# Reading a minibinder's interface with GlcG, one mutation at a time

The target is the bacterial protein GlcG: MRLAHAESLADATLKHAREIGAAPLAVVVLDAGGHPVVVKREDGAGILRVEIATAKAYGALGMGMSSREIATRAERQPVFFGTLAAVTGGRLAPAPGGVLLRDAAGTVVGAIGVSGDVSDVDERCILEGTRGAEPDGPVTDRAGD

The starting design is a minibinder of 63 residues: SRIVRVRIRDLEGEELYPFQIEVPPGELRSKLRLLTAAALGDKATDEEIDALVDANVAEVAAQ

The two are predicted to dock like this:
């Protein structure tokens, strides 16, 4: 994951958020190791939003699926996913707004997470904002959108 | 801490939850036991859980 690509995805996400009038957001881009590459918090976004956005992205990396799909699975296995959230130090948030980033070969190279509005809007800002993203960079995983 | 790949398996060997977690030194077995017990619930005895955890610890060590 290169910084320029990560920042482009984060900025496209925030641009879409401003176009649709979403609440102030935090956006986080993690590399494949779960390390932050980009962290942006819009003016007025709450103090937990970076932590929640990070947990959505980190949990997606850990499970190999979007945080929306994690939320769906957690409905059937709440004890397991609650235990997994605890074991990861709170770095799993089973709610929409965390999406995997894949290279051209389909390999997971990172994840992008968003928090600040309702979870469906958080995810929409990622998926709609990054639609048509730079073709030579990582792309958002749109499976199950 | 290191990132490990974990495959929680049921008593018949079927993979339930492949995932990755970051594990501090010395916490692998205890974290795997918590996750295995949570995944299996009432379907396994403590002895069965411990046997599965030992196998998972060995599998992770082979990574």
């Amino acid at each position: 994951m290169r910084l320029a690509h990560a920042e482009s995805l984060a900025d496209a996400t925030l641009k879409h958020a401003r176009e649709i009038g979403a609440a102030p957001l935090a956006v986080v881009v993690l590399d494949a190791g779960g390390h932050p590459v980009v962290v942006k918090r819009e003016d007025g976004a709450g103090i937990l939003r970076v932590e929640i956005a990070t947990a959505k992205a980190y949990g997606a990396l850990g499970m190999g699926m979007s945080s929306r799909e994690i939320a769906t699975r957690a409905e059937r296995q709440p004890v397991f996913f609650g235990t997994l959230a605890a074991v990861t130090g709170g770095r799993l948030a089973p709610a929409p707004g965390g999406v995997l980033l894949r290279d051209a070969a389909g390999t997971v190279v990172g994840a992008i997470g968003v928090s600040g509005d309702v979870s469906d809007v958080d995810e929409r800002c990622i998926l709609e904002g990054t639609r048509g993203a730079e073709p030579d960079g990582p792309v958002t995983d749109r499976a199950g959108d | 801490s290191r990132i490990v790949r974990v495959r929680i398996r049921d008593l018949e060997g079927e993979e339930l939850y492949p995932f990755q977690i970051e594990v501090p030194p010395g916490e692998l077995r205890s974290k795997l036991r918590l996750l295995t017990a949570a995944a299996l619930g009432d379907k396994a005895t403590d002895e069965e859980i411990d046997a599965l955890v030992d196998a998972n610890v060995a599998e992770v060590a082979a990574q």

The site on GlcG is largely helical and nonpolar. Target residues V79, F80, F81, T83, L84, V87 and T88 form one helical stretch, and Y58, L61, G62 and M63 form another, while loops contribute G33, Q77 and R91. The binder meets this surface mainly with its second strand and first helix.

All structures here are computer models, and every binding outcome is a prediction drawn from them, with nothing measured. Each mutant carries one mutation and is compared with the parent, meaning the best design up to that point.

## The strand edge and the helices behind the interface

The first mutant is Q20N, in the binder's second strand. The backbone of Q20 forms a hydrogen bond with the backbone of target G62, and the mutation keeps the side-chain amide while shortening its reach by one carbon. Predicted binding is weaker. N20 makes the same backbone bond, so the contacts do not explain the loss. Asparagine is generally less comfortable in a strand than glutamine, which may matter where the backbone itself must line up with the target. Q20 stays.

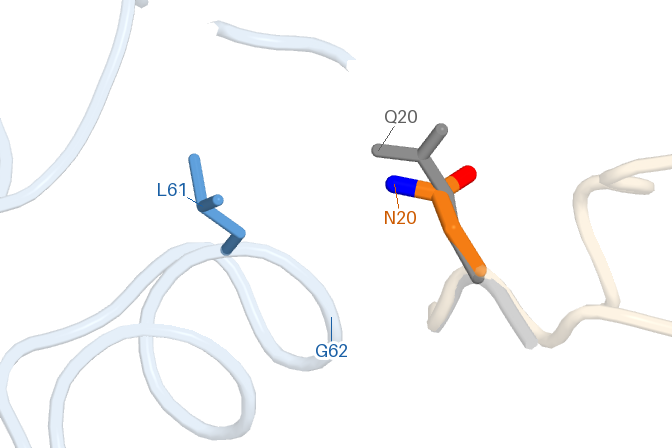
Q20N beside target L61 and G62, with the old side chain in gray, the new one in orange and target residues in blue. These views use one predicted model apiece and draw its polar contacts as dashes; the description keeps to bonds found in a majority of the models.

A61E puts a negative charge on the binder's second helix, where A61 has no lasting contact with GlcG. The prediction is essentially unchanged. The glutamate finds no partner on the target either, and the starting design remains the parent.

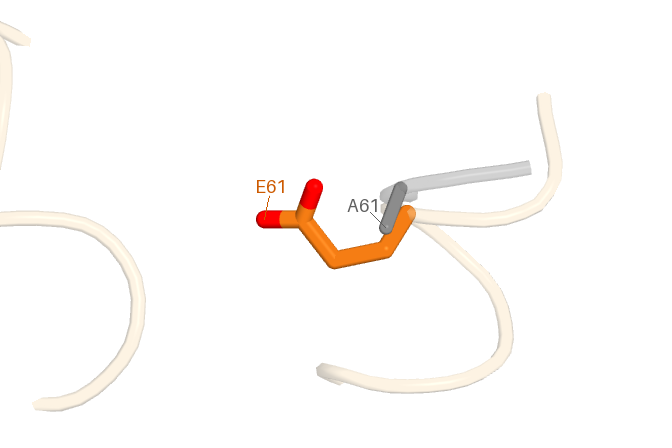
A61E on the binder, with no target residue near enough to be drawn.

T36N exchanges one small polar residue for another in the first helix. T36 does not itself engage the target, though its neighbor L35 does. This mutation is predicted to improve binding, and the mutant becomes the parent. N36 also stays off the target, but binder I8, in the first strand, now rests against target F80. The effect is probably indirect: removing a β-branched side chain from the helix may let helix and strands settle together a little differently.

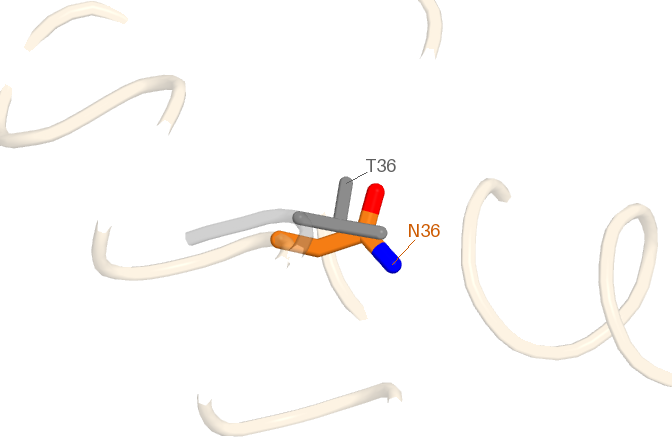
T36N, with no target residue in drawing range.

## Around target F80

Y17F removes a hydroxyl group from the second strand. In the parent, Y17 lies against target Q77, F80 and F81 and also forms a hydrogen bond with Q77. The calculation favors the mutation. F17 gives up the hydrogen bond but keeps its ring against the same residues, which suggests that aromatic packing is what counts here. A partly buried hydroxyl must shed water, and its bond to Q77 may not repay that cost. The parent now carries T36N and Y17F.

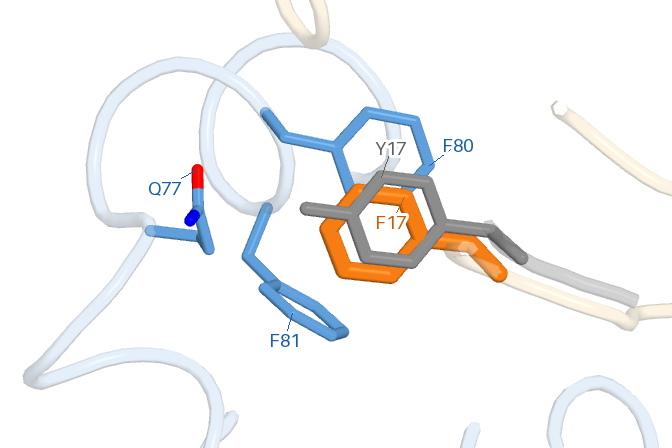
Y17F among target Q77, F80 and F81.

In the first helix, A39R replaces a methyl group that touches target F80 with a long, positively charged side chain. It is predicted to destabilize the complex. R39 still reaches F80, but its surroundings rearrange. Binder F17 leaves target Q77 and F80 for M63 and M65, binder L16 moves against F80, and binder Q20 loses a hydrogen bond that it makes in the parent to the backbone of target L61. The likely problem is bulk, with arginine disturbing a close fit around the F80 ring. Alanine is retained.

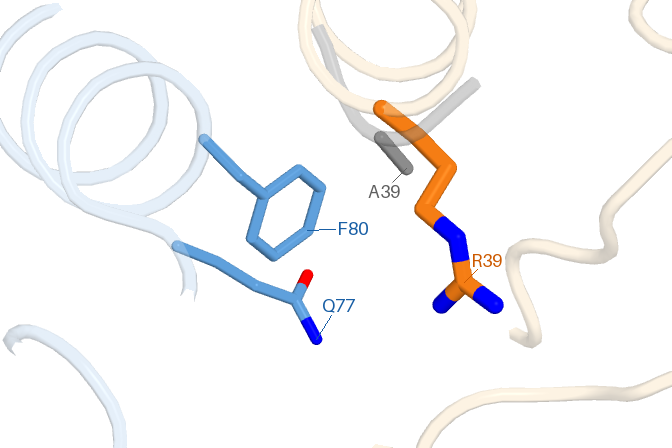
A39R next to target Q77 and F80.

I8Q puts a polar amide in the first strand, in place of the isoleucine that leans on target F80 in this parent. Predicted binding is much weaker, and the mutation is dropped. Q8 only grazes F80, binder A38 loses its contact with that ring, and binder F17 picks up target M63. Isoleucine suits both a strand and a nonpolar interior, so glutamine may unsettle the binder's own packing as well as the surface it offers to F80.

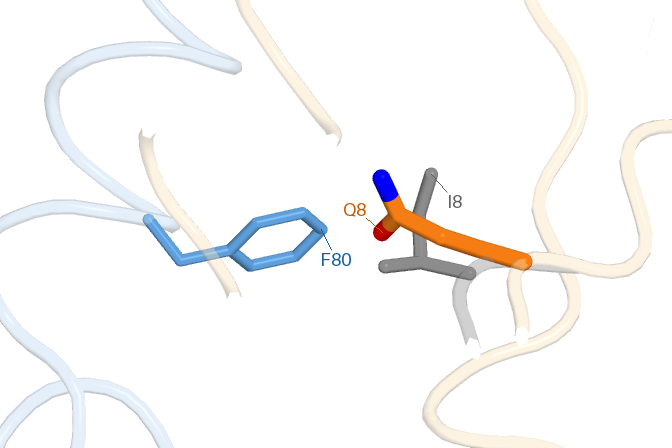
I8Q shown with target F80.

## The second strand and the outlying helix

E22R reverses a charge on the second strand. E22 forms a salt bridge with target R91 and a hydrogen bond with target Y58. The calculation has no clear preference between mutant and parent. R22 loses both interactions and instead bonds to the backbone of target G33, which may compensate. A salt bridge that looks important in a model can thus be replaceable, perhaps because water competes for such charges. With no gain to carry forward, E22 remains.

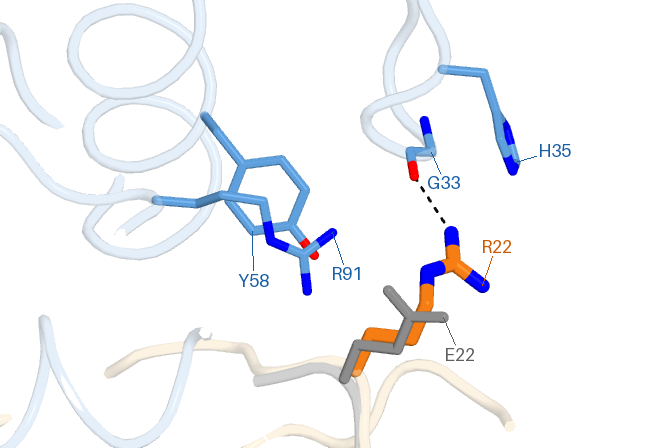
E22R with target G33, H35, Y58 and R91.

A55R adds a positive charge to the second helix, at an alanine that makes no regular contact with the target. It is expected neither to help nor to hurt. Despite its length, R55 does not engage GlcG and is presumably accommodated by solvent. The parent is unchanged.

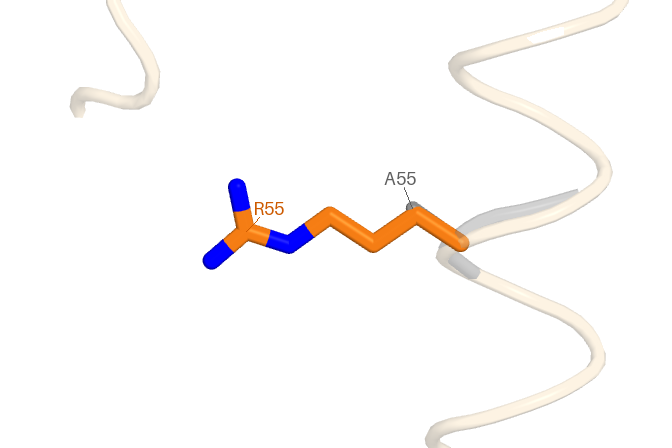
A55R, with no part of the target close enough to appear.

P18N replaces the proline between binder F17 and F19, a residue that only brushes target M63. Predicted binding is stronger. N18 is just as marginal a partner for M63, and the model loses both the contact of binder I8 with target F80 and the hydrogen bond from binder Q20 to the target L61 backbone. The contacts therefore offer no explanation for the gain.

One possibility lies in the backbone: proline restricts its geometry and lacks an amide hydrogen, so replacing it may let the strand present the flanking rings more comfortably. The result also suggests that I8 matters for more than its touch on F80. P18N joins T36N and Y17F in the parent.

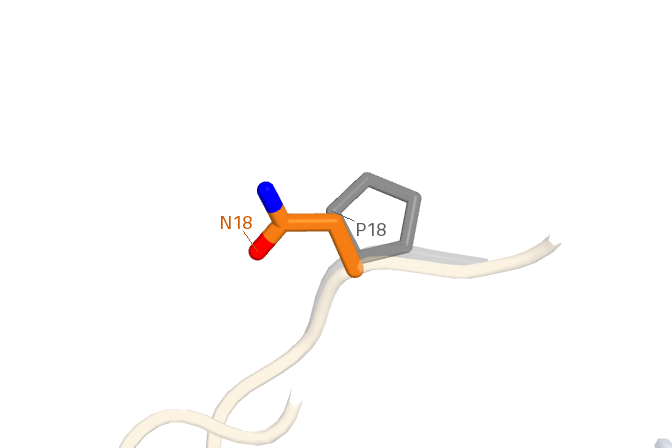
P18N, with no target residue sufficiently close to be shown.

## The helical contact and its surroundings

K31E reverses a charge in the first helix. K31 lies along target V87 and donates a hydrogen bond to its backbone. The mutation is predicted to impair binding. E31 still touches V87, but the hydrogen bond is gone, as is the parent's contact between binder L34 and V87. Lysine's amino group can donate to a backbone carbonyl and a carboxylate cannot, so the change probably loosens this end of the helix from the target. Lysine is kept.

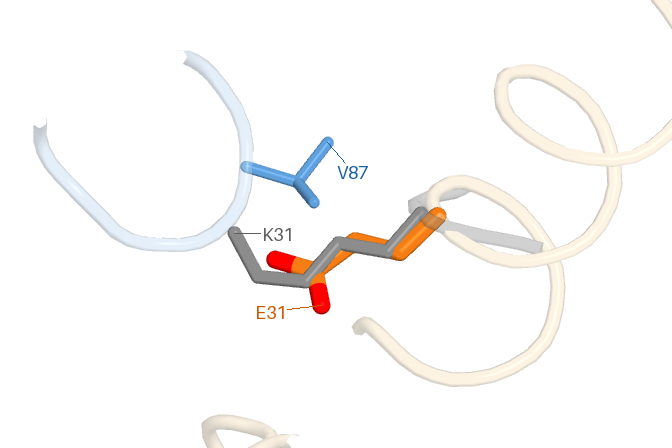
K31E alongside target V87.

One helical turn along, L35G removes the side chain that nestles among target F80, T83, L84 and V87. The calculation strongly disfavors it. The mutant cannot be placed reliably on the target, so no new contacts can be described. Glycine probably leaves a hollow in the middle of the nonpolar interface, and its flexibility may also weaken the helix. L35 stays in the parent.

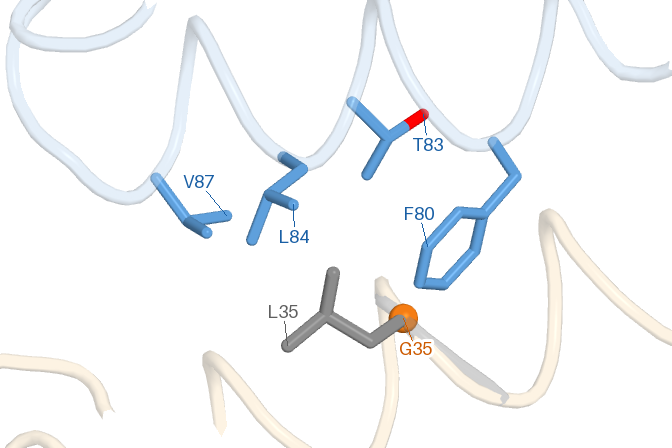
L35G overlaid on the parent's pose, with target F80, T83, L84 and V87.

A61E comes up again, now in the parent carrying T36N, Y17F and P18N, where binder A61 still makes no persistent target contact. Predicted binding stays about level. E61 again has no partner on GlcG, so the intervening mutations seem to have given this position no new role. It is not adopted.

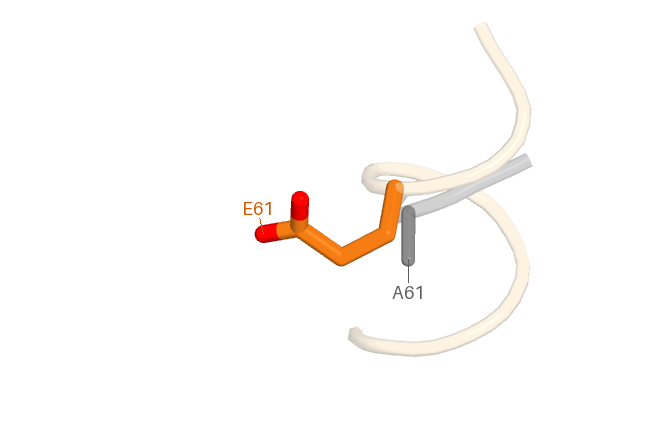
A61E in the updated parent, with no target residue near enough to draw.

L16E places a carboxylate in the second strand, just before F17. In the parent, L16 has no sustained contact with the target. The mutation is expected to hurt binding a great deal. E16 has no such contact either, and the only other change is that binder I8 returns to target F80, which hardly accounts for the outcome. Leucine may support the fold beside F17, or a charge may be costly so near the aromatic cluster. The parent keeps L16, and the result shows that a residue can matter without touching the target.

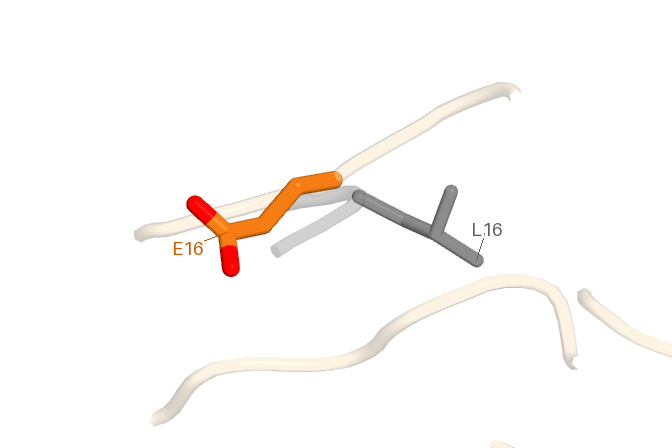
L16E, with no target residue within range of the close-up.

S30E introduces the same acidic side chain into the first helix, at a serine that does not engage GlcG. The calculation is indifferent to it. E30 also stays clear of the target and probably faces water, unlike the adjacent K31, where glutamate is disfavored. The mutation is not carried forward.

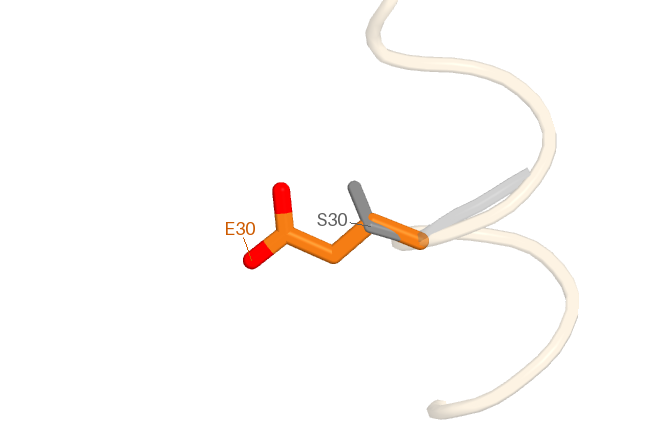
S30E, shown without target residues because none is close enough.

A39F offers target F80 an aromatic neighbor in place of the alanine that touches it. Binding is predicted to be weaker. F39 contacts target Q77 and F80, binder I8 regains F80, and binder I21 reaches target T88, but binder A38 loses F80. Added contacts evidently need not mean a better fit. Since both charged arginine and nonpolar phenylalanine are disfavored here, size is the likeliest shared cause, and A39 is retained.

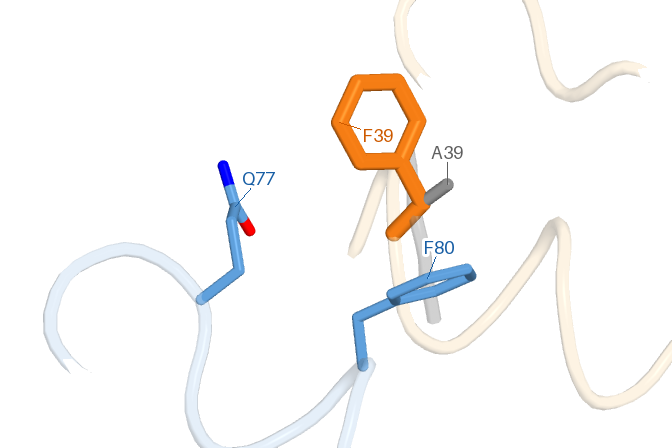
A39F with target Q77 and F80.

## The rim near target V87 and beyond

L34R swaps a first-helix leucine that rests on target V87 for a charged residue. Predicted binding hardly moves. R34 preserves the V87 contact, plausibly through the nonpolar stem of its side chain while the charged tip stays in water. The parent keeps its leucine.

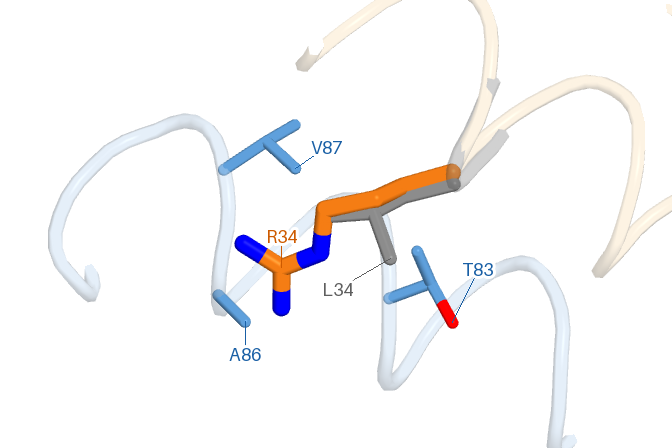
L34R near target T83, A86 and V87.

A61L tries a larger nonpolar residue at the second-helix alanine that lies off the interface. It is predicted neither to stabilize nor to destabilize the complex. Like glutamate before it, the leucine forms no regular contact with GlcG, which probably explains the indifference. Alanine stays.

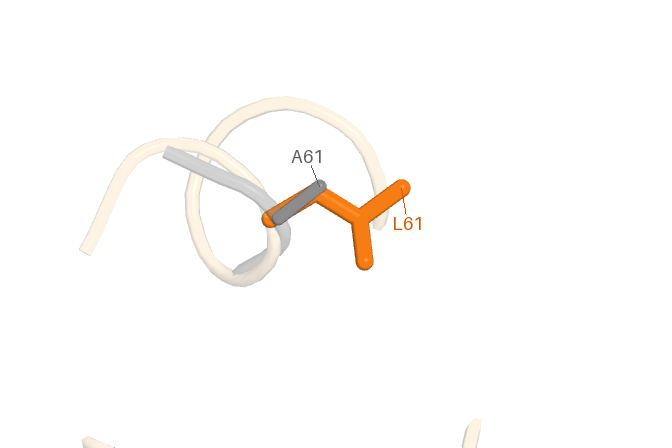
A61L on the binder, with no target residue close enough for display.

## The whole interface

The best design of the series combines Y17F, P18N and T36N. Its predicted binding is much stronger than that of the starting design, and its interface is modeled with confidence.

Its sequence is: SRIVRVRIRDLEGEELFNFQIEVPPGELRSKLRLLNAAALGDKATDEEIDALVDANVAEVAAQ

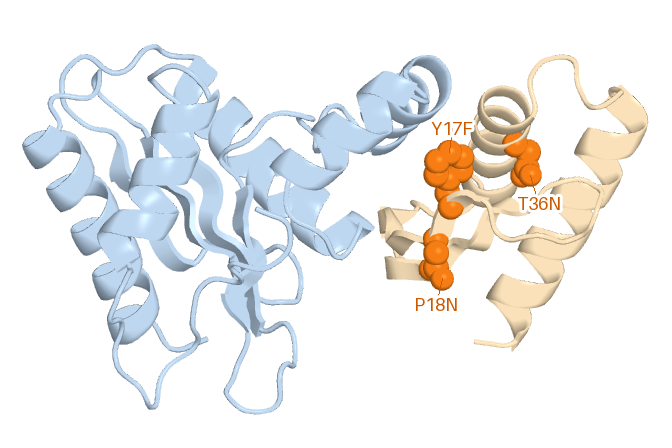
The whole final complex, with the target in pale blue, the binder in pale orange and the side chains changed by Y17F, P18N and T36N as orange spheres.

The predictions favor a binder that fits nonpolar side chains closely around target F80 and along its helix. From the second strand, F17 covers target Q77, F80 and F81, with phenylalanine preferred to tyrosine. From the first helix, L35 supplies hydrophobic bulk against target F80, T83, L84 and V87, while position 39 does best with a small alanine. Binder F19, against target M63, F80 and L84, and binder A38, against target V79, F80 and T83, complete this surface, though neither is varied here.

Around that center, the calculation favors lysine over glutamate at binder position 31, where it can donate a hydrogen bond to the target V87 backbone. It also favors glutamine over asparagine at position 20, whose backbone pairs with target G62. Binder E22 and L34 contact the target but each tolerates arginine, and the substitutions tried at positions 30, 55 and 61 make little difference.

Residues with little or no direct contact also count, probably by shaping the binding face. The predictions prefer asparagine to proline at binder position 18 and to threonine at 36, and they favor keeping I8 and L16 hydrophobic. They argue against bulk at 39 and a negative charge at 31, and most strongly against stripping the side chain from 35 or placing a polar residue at 8 or an acidic one at 16.